Biochemist: The target is a GIY-YIG domain-containing protein from Roseivirga.

Target sequence: MHCVYILYSPSVNRYYVGETAFVSGRLEQHNTGFYKNASTKSASDWELFLEIECIDRSQALKVERFIKQQKSRKFIERLRSEPKIIEDILLRFS

Starting nanobody, numbered sequentially along the chain: DVQLQASGGGSVQAGGSLRLSCVASQNVSRFISLGWYRQVPGSQRERVALIFVDRLVYAGSVEGRFTISRDNAKNSIYLQMNNLKPEDSAVYYCRALRGLGYWGQGTQVTVSS

Structural biologist: Every structure and every shift in binding discussed here is a computational prediction, with no measurement to confirm it.

Biochemist: What does p.Gly99Val in CDR3 do?

Structural biologist: The design ranks far higher than the start and becomes the reference. Gly99 makes a backbone-to-backbone hydrogen bond with target Glu51. Valine keeps it and adds a branched, nonpolar side chain against target Leu50, Arg80 and Pro83, probably filling space that glycine leaves empty. Nearby, binder Leu100 now rests on target Leu48, and the backbone of binder Gly101 hydrogen-bonds to target Glu51.

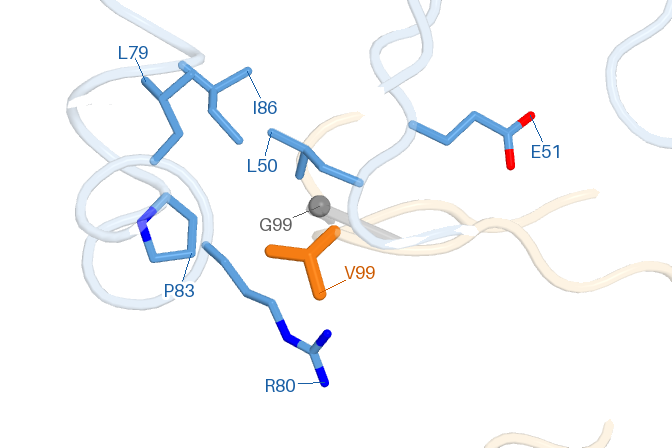
The p.Gly99Val site, with the old residue in gray, the new in orange, and target residues including Leu50, Glu51, Arg80 and Pro83 in blue. The close-ups each come from a single predicted structure, whose polar contacts are dashed; some don't hold up in repeat predictions, and the text doesn't count them.

Biochemist: With Val99 in place, what about p.Arg55Lys in CDR2?

Structural biologist: It is predicted to be neutral, so the reference stays. Arginine only grazes target Ile55 and Ser94, and lysine grazes Ile55 alone. Exchanging two flexible, positive side chains at the interface's edge seems to alter little.

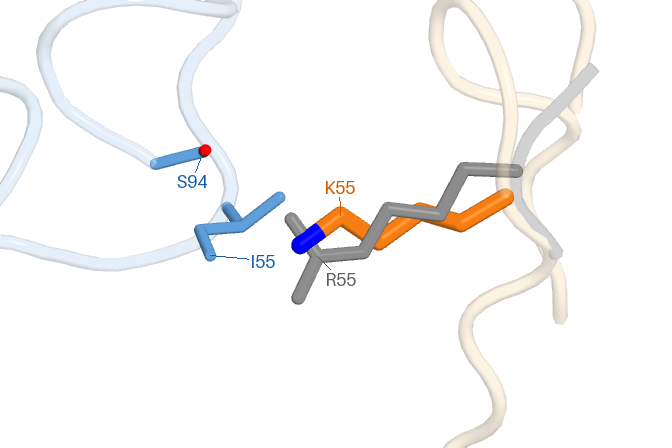
The change p.Arg55Lys beside target Ile55 and Ser94.

Biochemist: How does p.Leu50Ile + p.Leu100Tyr fare?

Structural biologist: It ranks far worse than the reference. The binder's Leu50, in CDR2, lies against target Glu53, and its Leu100, in CDR3, against target Leu48. The variant cannot be placed reliably on the target, so its contacts are unknown, and neither change can be blamed individually.

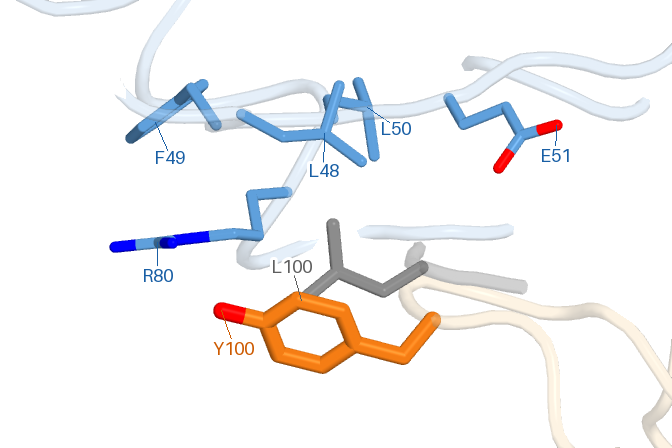
The change p.Leu100Tyr with target Leu48, Phe49, Leu50, Glu51 and Arg80.

Biochemist: And p.Arg55Trp?

Structural biologist: That is predicted to be strongly deleterious, and no dependable binding arrangement emerges. Since lysine is tolerated, this CDR2 position may prefer a flexible, positive residue to a bulky aromatic one. Still, arginine's faint contacts do not explain so large a drop.

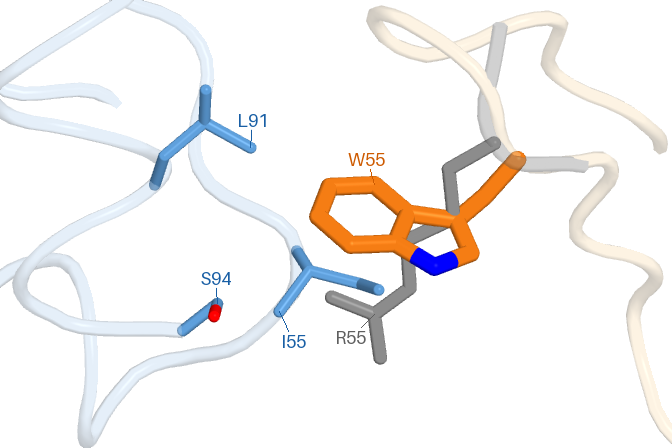
The change p.Arg55Trp near target Ile55, Leu91 and Ser94.

Biochemist: What happens with p.Ser33Tyr in CDR1?

Structural biologist: The design ranks lower. Serine hydrogen-bonds to target Glu53, whereas tyrosine bonds to that residue's backbone and lies against both it and target Leu90. The added packing brings no net benefit, which suggests that a short hydroxyl side chain fits better beside this glutamate.

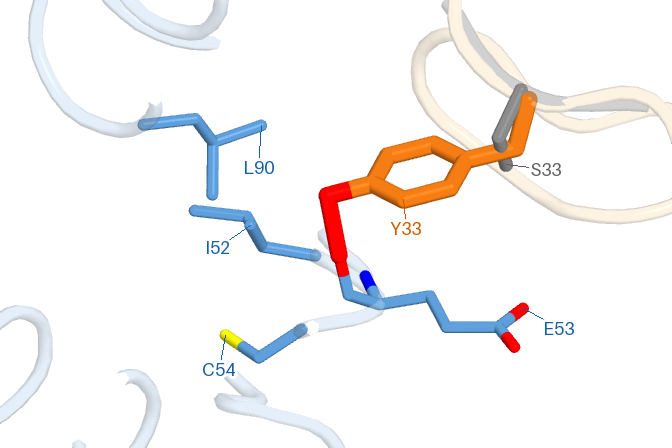
The change p.Ser33Tyr among target Ile52, Glu53, Cys54 and Leu90.

Biochemist: What about p.Arg55Leu + p.Gly101His?

Structural biologist: By the score it is far inferior, and its position on the target is uncertain. In the reference, Arg55 is peripheral, while Gly101 in CDR3 bonds to target Glu51 through its backbone. Histidine might crowd that close approach, but position 55 also loses its charge, and the two effects cannot be separated.

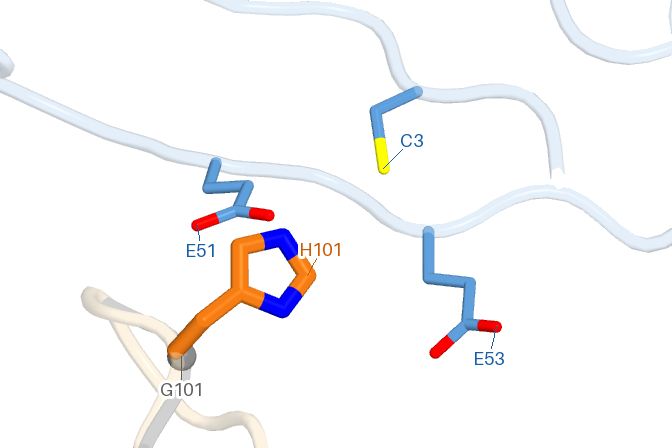
The change p.Gly101His, laid onto the earlier design's pose, with target Cys3, Glu51 and Glu53.

Biochemist: How does p.Ser33Asp compare with the reference?

Structural biologist: It ranks far lower. There is no trustworthy model of the complex, but the change puts a negative charge where serine hydrogen-bonds to target Glu53. Repulsion between the two carboxylates is a plausible cause.

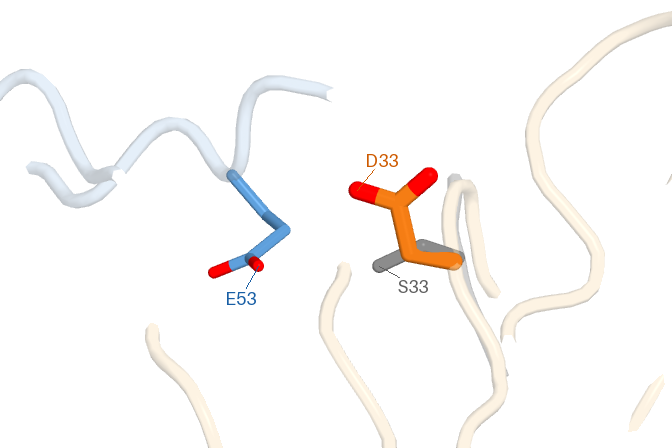
The change p.Ser33Asp next to target Glu53.

Biochemist: And p.Leu100Met in CDR3?

Structural biologist: This design ranks worse. Both side chains touch target Leu48, so the contacts alone do not account for the difference. Methionine is also nonpolar but is unbranched and more flexible, and may sit less snugly.

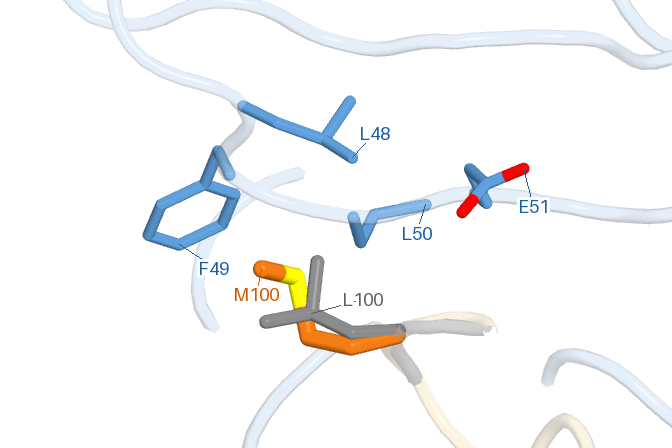
The change p.Leu100Met alongside target Leu48, Phe49, Leu50 and Glu51.

Biochemist: What comes of p.Ile32Phe + p.Ser33Tyr?

Structural biologist: The pair is predicted to be strongly deleterious. In the reference, Ile32 sits against helical target residues Ile86 and Glu87, and Ser33 bonds to target Glu53. The variant has no reliable placement. Tyr33 alone is already unfavorable, and the larger drop here suggests that a second aromatic ring in CDR1 compounds the poor fit.

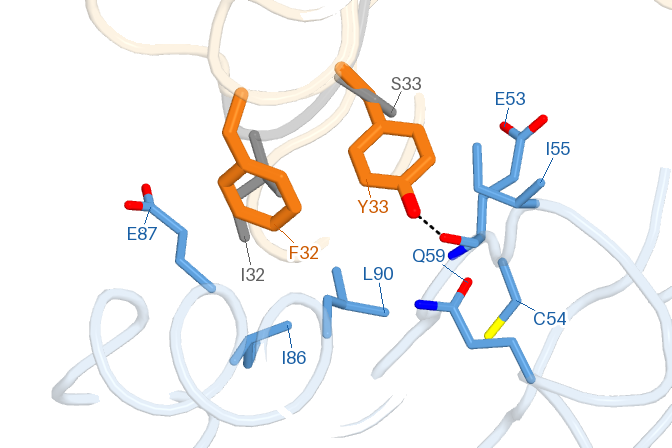
The changes p.Ile32Phe + p.Ser33Tyr with target residues including Glu53, Ile86, Glu87 and Leu90.

Biochemist: Where does p.Leu100Thr rank?

Structural biologist: Far lower than the reference, with a complex too uncertain to interpret. Threonine is shorter and more polar than leucine, so it probably covers target Leu48 poorly. Together with the methionine result, this suggests that both shape and nonpolar character matter here.

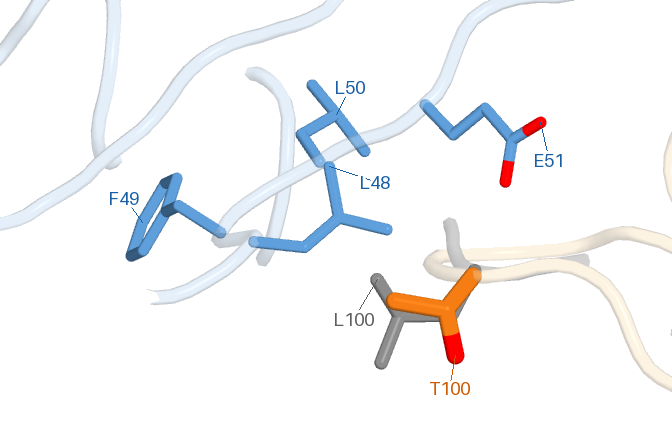
The change p.Leu100Thr near target Leu48, Phe49, Leu50 and Glu51.

Biochemist: What about p.Ile32Glu + p.Ser33Arg?

Structural biologist: It ranks far worse. Glu32 gives up isoleucine's packing on target Ile86 and Glu87 and brings a like charge close to Glu87. Arg33 leans on target Leu90 in place of serine's bond to Glu53. Binder Leu97 gains contact with target Glu53, but binder Gly101 loses its bond to target Glu51. Repulsion probably contributes, though neither change is isolated.

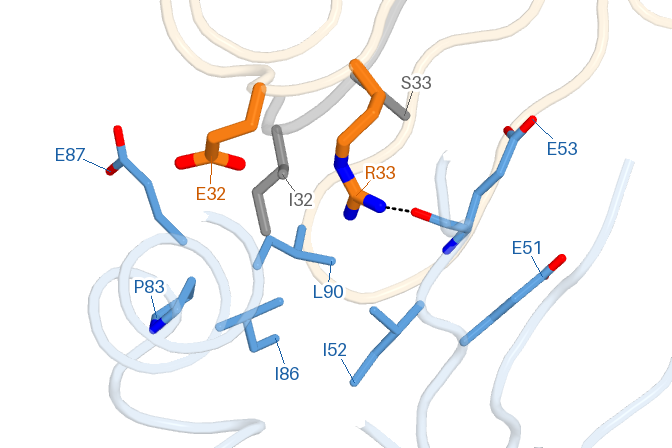
The changes p.Ile32Glu + p.Ser33Arg with target residues including Glu51, Glu53, Ile86, Glu87 and Leu90.

Biochemist: How does p.Val53Leu + p.Leu97Gly fare?

Structural biologist: It ranks higher and becomes the reference, carrying both changes forward with Val99. In CDR2, Val53 touches target Leu91, and the longer leucine also reaches Glu87 on the same helix. In CDR3, Gly97 gives up leucine's packing on target Glu51 and has no persistent contact, while binder Arg95 gains packing against target Glu53. The benefit could come from better coverage of the helix, more room for Arg95, or both.

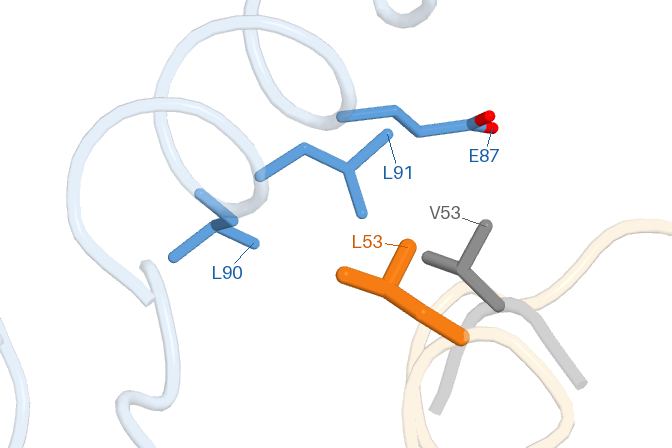
The change p.Val53Leu beside target Glu87, Leu90 and Leu91.

Biochemist: On that reference, what does p.Leu50Phe + p.Arg95His do?

Structural biologist: It is inferior by the score. Binder Phe50 retains leucine's contact with target Glu53. Arg95, in CDR3, forms salt bridges with target Glu51 and Glu53 and lies against Met1 and Glu53. Histidine keeps the Met1 contact but offers the glutamates only a hydrogen bond to Glu53. Losing the salt bridges to a shorter, mostly uncharged residue is a likely cost, although phenylalanine may contribute.

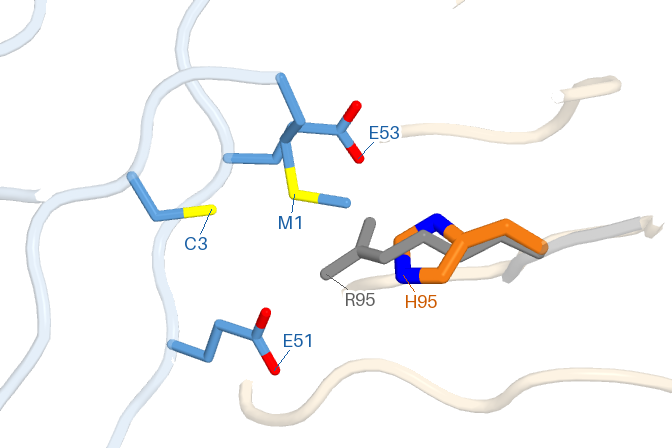
The change p.Arg95His among target Met1, Cys3, Glu51 and Glu53.

Biochemist: And p.Arg55Lys in this background?

Structural biologist: It ranks about the same, and the reference keeps arginine. Neither residue stays in contact with the target here, consistent with the earlier neutral result.

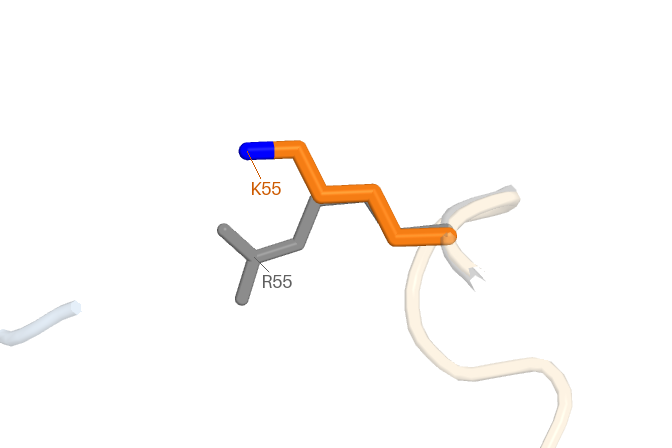
The change p.Arg55Lys, with no target residue close enough to draw.

Biochemist: What happens with p.Ile32Lys + p.Ser33Lys?

Structural biologist: The combination is predicted to be deleterious. Lys33 replaces serine's hydrogen bond to target Glu53 with a salt bridge, but Lys32 loses isoleucine's hold on the target helix, and the binder shifts. Its framework residues Tyr37, Gln44 and Arg47 gain packing on target Glu53, Phe22 and Met1, respectively. Meanwhile, binder Leu50 comes off target Glu53, binder Leu53 leaves target Glu87, and binder Arg95 loses its salt bridge to target Glu51. The new charge pair apparently cannot make up for these losses.

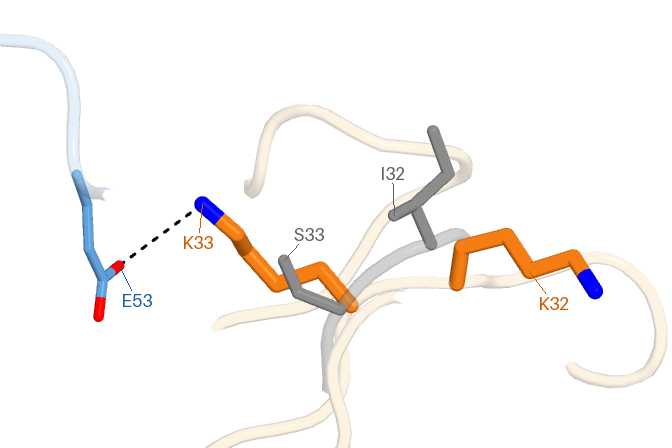
The changes p.Ile32Lys + p.Ser33Lys near target Glu53, with the old binder laid onto the new pose.

Biochemist: What about p.Arg98Lys in CDR3?

Structural biologist: It is predicted to be neutral and is not carried forward. Either side chain rests on target Pro83, suggesting that arginine's particular head group is not needed there. Binder Leu53 also picks up target Leu90, without an evident benefit.

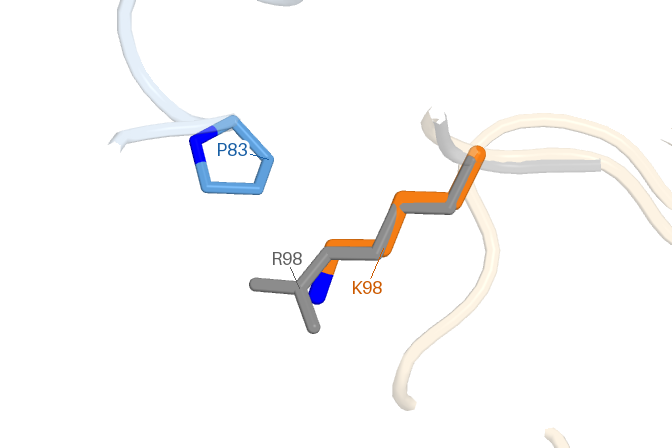
The change p.Arg98Lys against target Pro83.

Biochemist: Which design ranks best overall?

Structural biologist: The one carrying p.Val53Leu + p.Leu97Gly + p.Gly99Val. It ranks far higher than the start, and its interface is predicted with moderate confidence.

Its sequence is: DVQLQASGGGSVQAGGSLRLSCVASQNVSRFISLGWYRQVPGSQRERVALIFLDRLVYAGSVEGRFTISRDNAKNSIYLQMNNLKPEDSAVYYCRAGRVLGYWGQGTQVTVSS

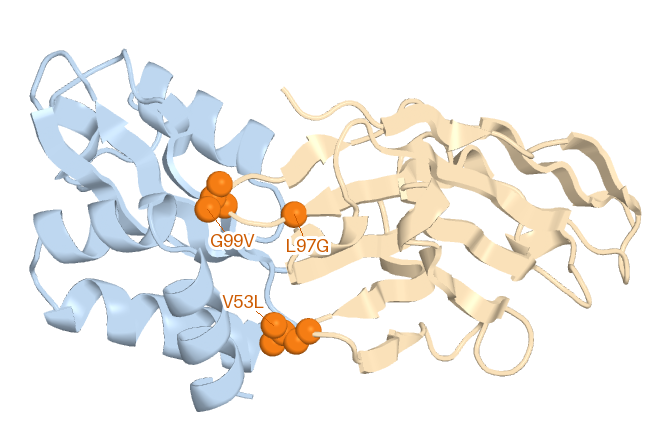
The whole final complex, with the target in pale blue, the binder in pale orange and side chains that differ from the start as orange spheres.

Biochemist: So what does this target want from a binder?

Structural biologist: The predictions favor polar partners for the acidic strand bearing target Glu51 and Glu53. Binder Arg95 forms salt bridges with both, and framework Arg47 pairs with Glu53 while bonding to the backbone of target Cys54 and Ile55. The binder's Ser33 and Tyr37 hydrogen-bond to Glu53, and its backbone at Val99 and Gly101 engages Glu51.

Around that polar center, they favor nonpolar side chains of suitable shape. The clearest gain is binder Val99 against target Leu50, Arg80 and Pro83. Binder Leu100 covers target Leu48 and Leu50, while binder Ile32, Phe52 and Leu53 cover the target helix from Ile86 to Leu91. Leu53 and Gly97 are supported only as a pair, and either arginine or lysine serves at binder positions 55 and 98.

The predictions argue against aspartate or tyrosine at binder position 33, methionine or threonine at 100, and tryptophan at 55. On the weaker evidence of paired changes, they also argue against putting a charged or aromatic residue at 32 and against giving up the salt bridges of Arg95.